# Nanobody design against an aminoglycoside N(3)-acetyltransferase

Target, aminoglycoside N(3)-acetyltransferase from Halanaerobiales: MKEEKLIKQSKEPITKKSLIKDLKQLNLEGEVVIVHSALSKLGWVCGGAVALIEALQEVITKEGTLIMPAHSGDYSEPKYWENPPVPESWYQIIREEMPAYRPEITPTRGLGVTPEIFRKFPDVIRSDHPCLSFSAWGKEAKAITADHKLDYALGDNSPLAKIYERKGKALLIGVGHDSNTSLHLAEYRADHDLRIKIFGSPIIKNGKKIWAKYQDIEFNDDLFSAIGSEYESKYQYSTARTGLTEAKLFDQKEMVDFAVSWLEKRKQ

Starting nanobody: EVQLVESGGGLVQAGESLRLSCAASGSIGPIIRAGWYRQPPGKQREGVAAISGDHYKKYAESVKGRFAISKANAKNTVYLQMNSLRPEDTAVYYCKVLVLGRDYWGQGTQVTVSS

Predicted starting complex, target first:
Amino acid sequence: MKEEKLIKQSKEPITKKSLIKDLKQLNLEGEVVIVHSALSKLGWVCGGAVALIEALQEVITKEGTLIMPAHSGDYSEPKYWENPPVPESWYQIIREEMPAYRPEITPTRGLGVTPEIFRKFPDVIRSDHPCLSFSAWGKEAKAITADHKLDYALGDNSPLAKIYERKGKALLIGVGHDSNTSLHLAEYRADHDLRIKIFGSPIIKNGKKIWAKYQDIEFNDDLFSAIGSEYESKYQYSTARTGLTEAKLFDQKEMVDFAVSWLEKRKQ
Amino acid sequence: EVQLVESGGGLVQAGESLRLSCAASGSIGPIIRAGWYRQPPGKQREGVAAISGDHYKKYAESVKGRFAISKANAKNTVYLQMNSLRPEDTAVYYCKVLVLGRDYWGQGTQVTVSS
């Protein structure tokens, strides 16, 4: 949305102070929270993504933990790329020449501006998965991002599972469940048909860049909006008006467990 | 190909315990998830317990608190510890393991609990 249009639609700027006031209604102090947001939906935010991140940090506090996905989808196997695809004759060149993932410099892709800025914030730790990393700040940040294995990147050994084990929350600010990364954990757990594929990414191993191959499932996030809609019809969850949009706070464990059951019933 | 061998079944008295094992053979890579299912006499097969990764475990309500699922990754083996057995637990027990994008079933092991 054009900045001029946001200004004309706004009675006053959205600020760090106003975001703190809005978000305090959700009782996030000390919680482990994975956040998905659309900054443009908040309105005109004085200080942009920095103001939102600082507001989240203040309401969660250092005794809690703030997590965002930090995915780099272009650090992946080129034969699977569709938006856009590349010529097959380029695949080997890409595998050989793509720079290795490095948590401090590798950009995020397709997640909007907030996760990209968050990974650069002081005291933010980023996990080691080249394609599907997470960034975290706060008390459990190191534990949640540790040992992010190549295989089954969003499964039972991932940051998503570590949030689940800590009875963490999923916070959606101006976005729907199609952005709700926690639901991928249910895909691994549900007794339903899965396809396992060989993926690849550039990593540093023993001081050298290599093309690492690993196993993972074929994700199907097309179902997430339907899962989320049915979950919201059956379960209570906290909401707060946040700027010009709504924030929805979900119990991640409850939501993931519902999604497992939903996926299993759909198979039958 | 992948073969699953269940063992540990048998005849026991109510209140006793059994431990079922399901060993996977072949070059299968990591087990994504596994489960135990049972078919009581004259009834449809039903889920009993499931494990995903090392820590996520789910149980049927009828066995919750009495049965425990686990796995030993180094041995490619899944276990079902069955405590406080009841005559209603009498069934053929099957393991199911997801590897390489396919579900594999064991041949089944009989558990009979006498009163």
């Amino acid at each position: 949305m054009k900045e001029e249009k946001l200004i004309k639609q706004s009675k006053e700027p959205i600020t760090k102070k106003s975001l703190i006031k809005d978000l305090k209604q959700l009782n996030l102090e000390g919680e482990v929270v994975i956040v998905h947001s659309a900054l443009s939906k908040l309105g005109w935010v004085c200080g942009g993504a920095v103001a939102l991140i600082e507001a989240l940090q203040e309401v969660i506090t250092k005794e809690g933990t703030l997590i965002m996905p930090a995915h780099s989808g272009d650090y992946s196997e080129p034969k699977y790329w569709e938006n856009p695809p590349v010529p097959e004759s380029w695949y080997q060149i890409i595998r050989e020449e793509m720079p290795a993932y490095r948590p401090e410099i590798t950009p995020t892709r397709g997640l909007g501006v907030t996760p990209e800025i968050f990974r650069k914030f002081p005291d933010v730790i980023r996990s080691d998965h080249p394609c599907l990393s997470f960034s975290a700040w706060g008390k459990e940040a190191k534990a949640i991002t540790a040992d992010h294995k190549l295989d089954y990147a969003l499964g039972d050994n991932s940051p998503l599972a570590k949030i689940y084990e800590r009875k963490g929350k999923a916070l959606l600010i101006g976005v729907g469940h199609d952005s709700n990364t926690s639901l991928h954990l249910a895909e691994y757990r549900a007794d339903h048909d899965l396809r396992i594929k060989i993926f690849g990414s550039p990593i540093i191993k023993n001081g050298k860049k290599i093309w690492a191959k690993y196993q993972d499932i074929e994700f199907n996030d097309d179902l997430f909006s339907a899962i989320g809609s049915e979950y919201e019809s059956k379960y209570q969850y906290s909401t707060a008006r946040t700027g010009l949009t709504e924030a929805k706070l979900f119990d991640q464990k409850e939501m993931v467990d519902f999604a497992v059951s939903w996926l299993e019933k759909r198979k039958q | 190909e992948v073969q699953l061998v269940e063992s540990g079944g048998g005849l026991v008295q109510a209140g006793e315990s059994l431990r079922l094992s399901c060993a996977a053979s072949g070059s299968i890579g990591p087990i994504i998830r596994a489960g135990w299912y049972r078919q009581p006499p004259g009834k449809q097969r039903e889920g009993v317990a499931a494990i995903s990764g090392d820590h996520y475990k789910k149980y049927a309500e009828s066995v919750k608190g009495r049965f425990a699922i686990s796995k030993a990754n180094a041995k490619n083996t899944v276990y079902l510890q069955m405590n406080s057995l009841r005559p209603e637990d009498t069934a053929v027990y099957y393991c199911k393991v997801l590897v390489l994008g396919r579900d594999y079933w064991g041949q089944g092991t009989q558990v009979t609990v006498s009163s």

The site combines target loop residues (Tyr152, Asp156, Ala190 to His192, Leu194), helix residues (including Tyr164, Tyr188, Arg189, Val260 and Glu264) and the strand residue Ile196. Numbering is sequential along each chain. All structures and binding outcomes here come from prediction, and none has been measured.

In the starting model, the binder's CDR1 lies against target Tyr152 and Ile196, while CDR2 meets Asp156, Tyr164, Arg189 and Glu264. Binder Arg33, Tyr37 and Lys96 gather around target Asp191. Each mutant is built on the working design, the best so far, and compared with it.

Mutant 1. L98Y ranks worse. Binder Leu98, in CDR3, only grazes target Leu194, and with tyrosine there the complex cannot be modelled with confidence. A polar hydroxyl may be poorly suited to this nonpolar spot, but no reliable contacts are available to confirm that.

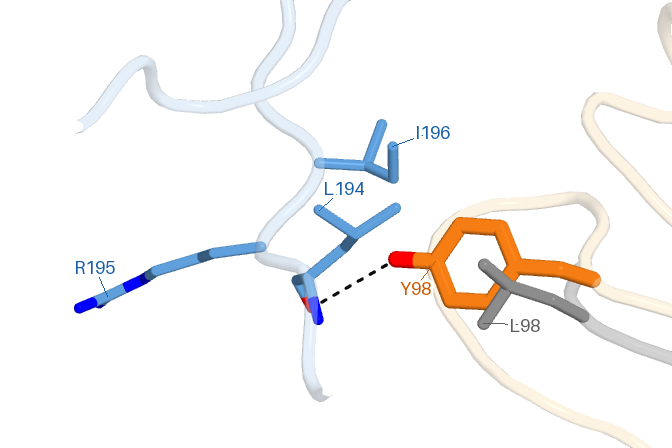
L98Y beside target Leu194, Arg195 and Ile196, with the old side chain in gray, the new one in orange and the target's residues in blue. These views use one predicted model apiece and draw its polar contacts as dashes; some don't hold up in repeat predictions, and the text doesn't count them.

Mutant 2. S52K, L98I and L100E together are predicted to be very damaging. Binder Ser52, in CDR2, hydrogen bonds to target Asp156 and rests against Arg189, while Leu98 and Leu100 make only glancing contacts. The mutant has no dependable docked position. Lysine would put a long, positive side chain next to Arg189, and glutamate a charge near Ile196, but their effects cannot be separated.

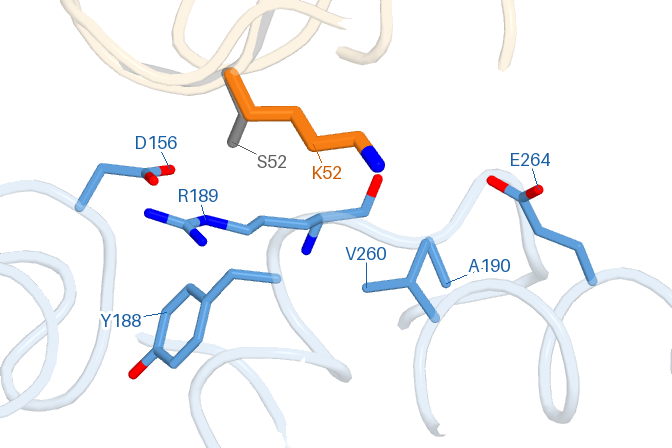
S52K, overlaid on the earlier design's pose, with target Asp156, Tyr188 and Arg189.

Mutant 3. With I32G and G53N, predicted affinity is far lower. Binder Ile32, in CDR1, sits against target Tyr152 and Ile196, and the backbone of Gly53, in CDR2, hydrogen bonds to Asp156. The edits remove a hydrophobic side chain at one position and add bulk at the other. Either could explain why the placement becomes uncertain.

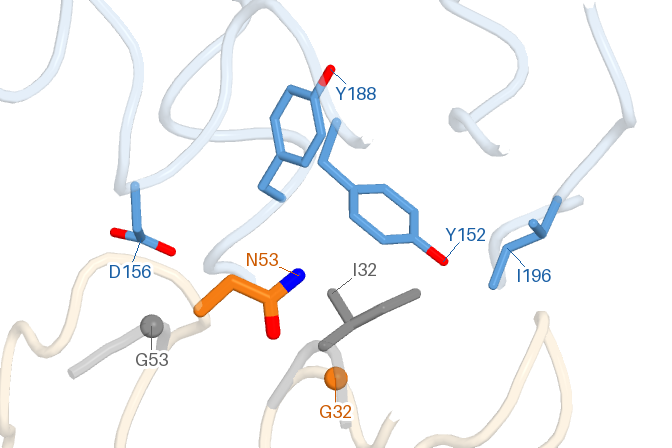
G53N and I32G, overlaid on the earlier design's pose, with target Tyr152, Asp156, Tyr188 and Ile196.

Mutant 4. The combination of R33L, Y56D and K96R ranks far worse. Binder Arg33 (CDR1) and Lys96 (CDR3) form salt bridges with target Asp191, and Tyr56 (CDR2) lies against Tyr164 and Arg189. No reliable complex emerges. K96R keeps its charge, whereas the other edits discard a charge and an aromatic ring, so they are the likelier causes.

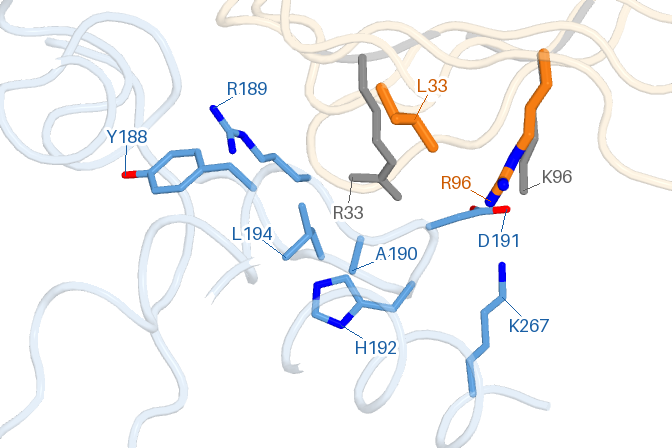
R33L and K96R, overlaid on the earlier design's pose, with the target stretch from Tyr188 to His192.

Mutant 5. R33G is predicted to weaken binding greatly. Besides pairing with target Asp191, binder Arg33 touches Ala190 and hydrogen bonds to the backbone of Ala190 and His192. Glycine offers no side chain for any of this, and the model no longer settles on a binding position. As a lone edit, it suggests that arginine anchors the binder to this loop.

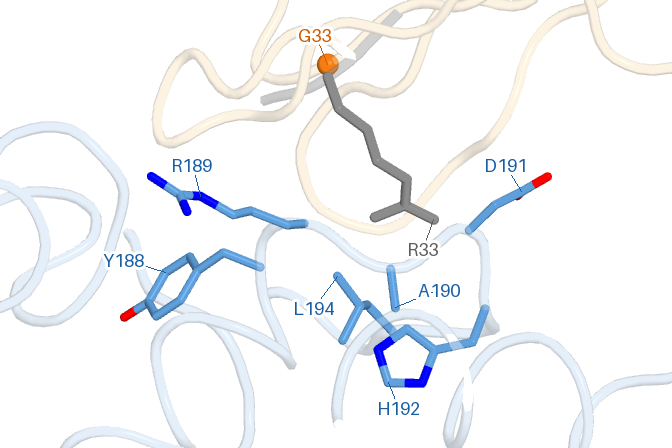
R33G, overlaid on the earlier design's pose, with target Ala190, Asp191 and His192.

Mutant 6. Pairing R33N with S52K gives a much lower predicted affinity. The docking is again unreliable. Asparagine can donate hydrogen bonds, but it is neutral and probably too short to reach the target backbone as Arg33 does. Lysine also displaces the serine that bonds to target Asp156, so both edits may contribute.

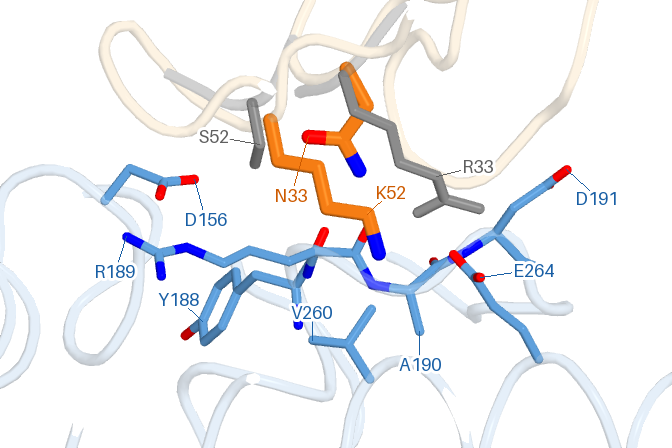
R33N and S52K, overlaid on the earlier design's pose, with target Asp156, Arg189, Ala190 and Asp191.

Mutant 7. I28T, I32L and G101D are together predicted to be advantageous. In CDR1, binder Ile28 has no consistent partner, whereas Thr28 makes a backbone hydrogen bond to target Gln215. Leu32 keeps the contacts with Tyr152 and Ile196 and adds Tyr188, perhaps because its branching fits the aromatic surface better. Asp101, in CDR3, only brushes Leu194 and Ile196, as glycine does.

Elsewhere, binder Ser52 gains a hydrogen bond to the target Tyr188 backbone, Asp54 bonds to Asn157 and Leu98 settles against Ile196. The hydrogen bonds from Tyr37 to target Asp191, and from Ser52 and Gly53 to Asp156, drop out. No single edit can be credited, and all three enter the working design.

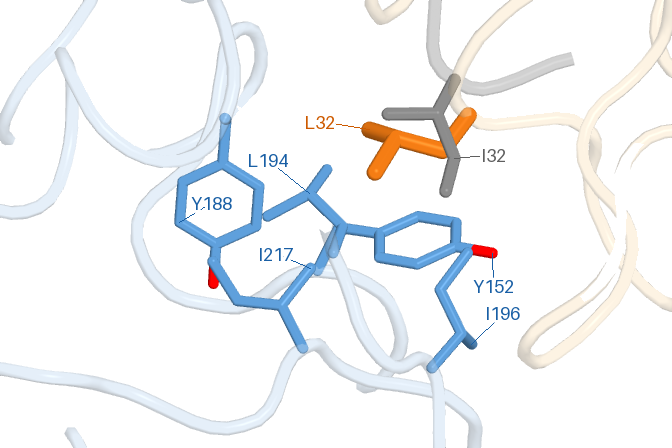
I32L with target Tyr152, Tyr188 and Ile196.

Mutant 8. L98F with L100G ranks better. In CDR3, Phe98 lies on target Leu194 and Ile196 as leucine does, but offers a broader nonpolar face. Binder Leu100 contacts Ile196 and Ile198 and shares a main-chain hydrogen bond with Ile196, whereas Gly100 only skims the target. Binder Tyr37 and Lys96 regain their bonds to target Asp191, and Ser52 its bond to Asp156, while Thr28 and Pro30 lose contacts.

A more flexible CDR3 may let the polar groups seat better. The contrast with L98Y could reflect the missing hydroxyl, though the surrounding sequence differs too. Both edits join the working design.

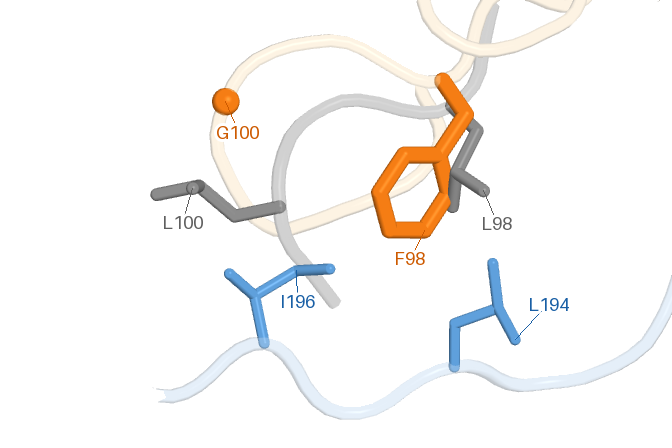
L100G and L98F with target Leu194 and Ile196, the old binder overlaid on the new pose.

Mutant 9. Predicted affinity is lower with S52A and R102S. Binder Ala52 still touches target Arg189 but lacks the hydroxyl that bonds to Asp156. Position 102, in CDR3, has no lasting contact as either arginine or serine. The lost hydrogen bond is the simplest explanation, although removing a positive charge could also matter at this acidic site.

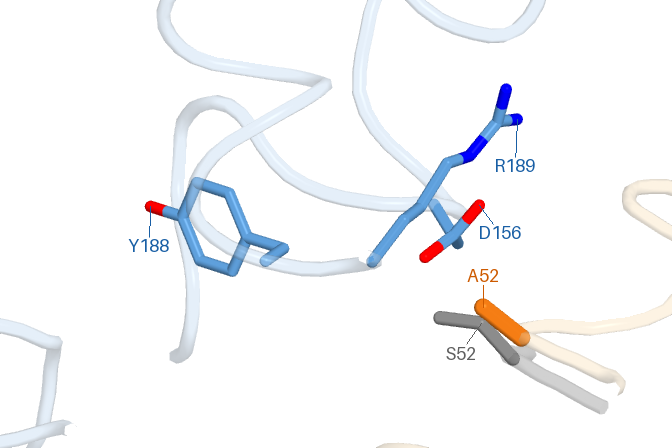
S52A with target Asp156, Tyr188 and Arg189.

Mutant 10. G53Y is predicted to be severely damaging. In the working design the backbone of binder Gly53 hydrogen bonds to target Asp156, and with tyrosine no trustworthy arrangement is found. Such a close approach may leave little room for a side chain, or the loop may need a conformation that glycine adopts most easily.

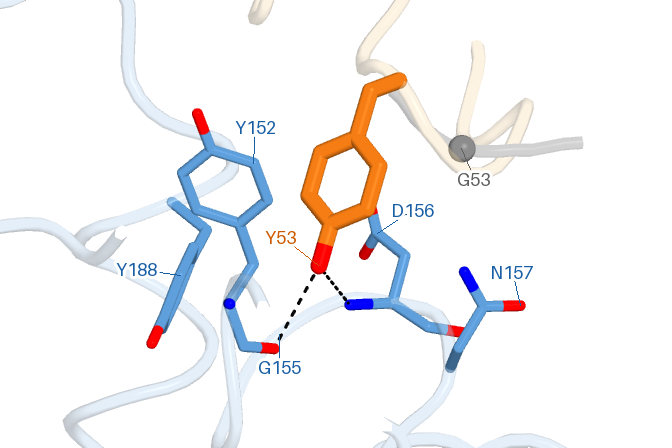
G53Y with target Tyr152, Gly155, Asp156 and Asn157.

Mutant 11. Y56N and D101E rank far worse as a pair. Binder Tyr56 covers target Tyr164 and Arg189, and Asp101 now rests on Ile196. The mutant cannot be placed confidently. Asparagine gives up the ring, a larger chemical change than lengthening aspartate to glutamate, but neither edit is isolated here.

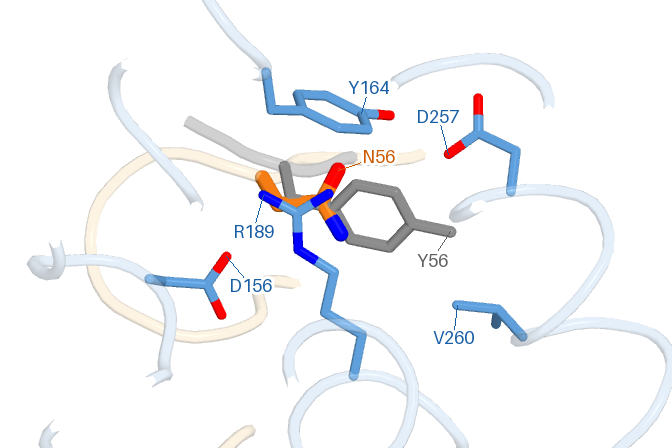
Y56N with target Tyr164, Arg189, Asp257 and Val260.

Mutant 12. On its own, Y56D is predicted to weaken binding sharply. Aspartate might be expected to pair with target Arg189, yet the modelled complex is unreliable. Tyr164 and Arg189 appear to favor a flat aromatic partner, and a new negative charge may also be repelled by nearby target Asp156 and Asp257.

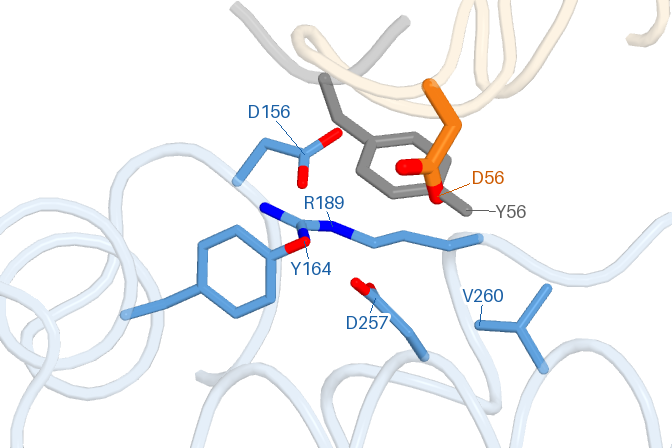
Y56D with target Asp156, Tyr164, Arg189 and Asp257.

Mutant 13. G53A, G100D and D101S lower predicted affinity by a wide margin. They alter binder Gly53 at target Asp156, Gly100 at the edge of the interface and Asp101 on Ile196, and leave the binding position unresolved. The result fits the idea that even a methyl group is unwelcome at position 53, but the CDR3 edits could equally be responsible.

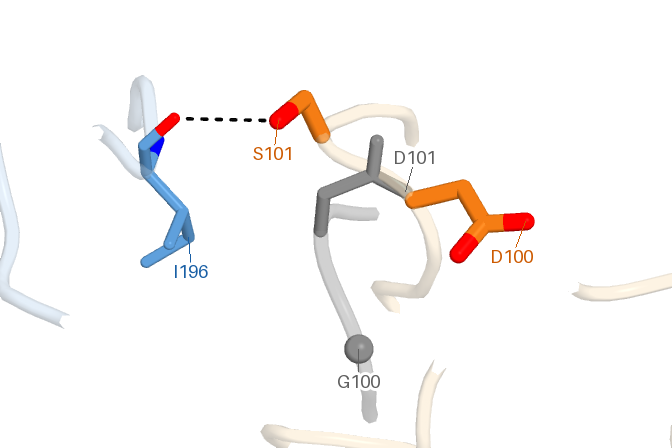
D101S and G100D with target Ile196.

Mutant 14. Y56W is predicted to strengthen binding. Binder Trp56 keeps the packing against target Tyr164 and Arg189, extends it to Val260 and adds a hydrogen bond to Tyr164. The larger indole seems to cover this helical surface more fully, consistent with the poor results for small polar replacements. Binder Asp103 also no longer lies close to the like-charged target Asp193. The edit becomes part of the working design.

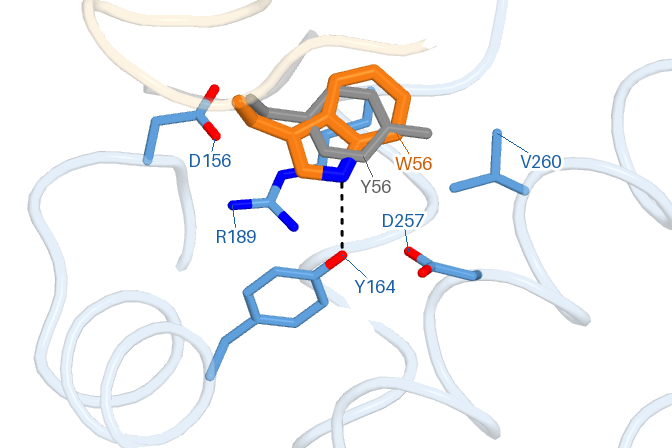
Y56W with target Tyr164, Arg189 and Val260.

Mutant 15. G53Q ranks much worse. Binder Gln53 preserves the backbone hydrogen bond to target Asp156, while neighboring Ser52 loses its contact with Arg189. That small change hardly accounts for so large a drop. Crowding or strain in CDR2 is plausible, and would fit the other replacements of Gly53.

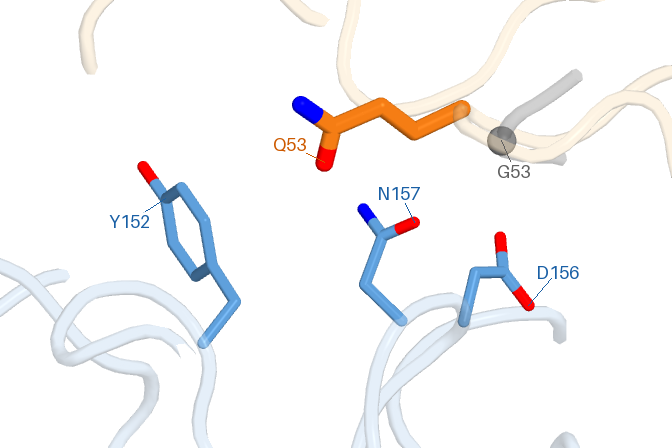
G53Q with target Tyr152, Asp156 and Asn157.

Mutant 16. R33Y, K96N and F98V are predicted to be highly damaging in combination. In the working design, binder Arg33 bonds to the target backbone at Ala190 and His192, Lys96 pairs with Asp191, and Phe98 covers Leu194 and Ile196. The edits remove positive charge and shrink the hydrophobic cover, and no credible pose remains. Their individual costs are unknown.

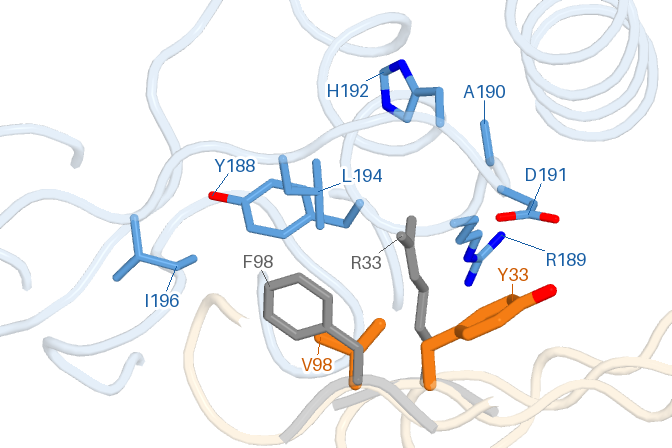
R33Y and F98V, overlaid on the earlier design's pose, with target Ala190, Asp191, His192, Leu194 and Ile196.

The best design overall is mutant 14, carrying I28T, I32L, Y56W, L98F, L100G and G101D. It ranks far better than the start, and its interface is predicted with confidence.

Final nanobody: EVQLVESGGGLVQAGESLRLSCAASGSTGPILRAGWYRQPPGKQREGVAAISGDHWKKYAESVKGRFAISKANAKNTVYLQMNSLRPEDTAVYYCKVFVGDRDYWGQGTQVTVSS

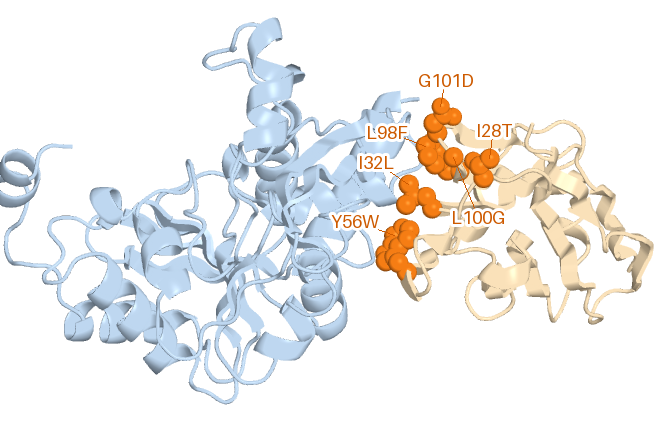
The whole final complex, with the target in pale blue, the binder in pale orange and the side chains that differ from the start as orange spheres.

The predictions favor a binder that meets the target's Asp191 loop with positive charge and hydrogen-bond donors. Arg33 bonds to the loop backbone and has the strongest support, while Lys96 and framework Tyr37 engage the Asp191 side chain. In CDR2 they favor a small hydroxyl at position 52 and glycine at 53 against target Asp156, with a large aromatic at 56, best as tryptophan, over Tyr164, Arg189 and Val260. Binder Lys58 keeps a salt bridge to target Glu264, though no mutant tests it.

Nonpolar side chains suit the remaining surface, with binder Leu32 on target Tyr152 and Phe98 on Leu194 and Ile196, although these edits are favored only in combination with others. The changes to avoid, on these predictions, are replacing Arg33, adding a side chain at 53, putting a small polar or acidic residue at 56 and, less certainly, using lysine or alanine at 52 or tyrosine at 98.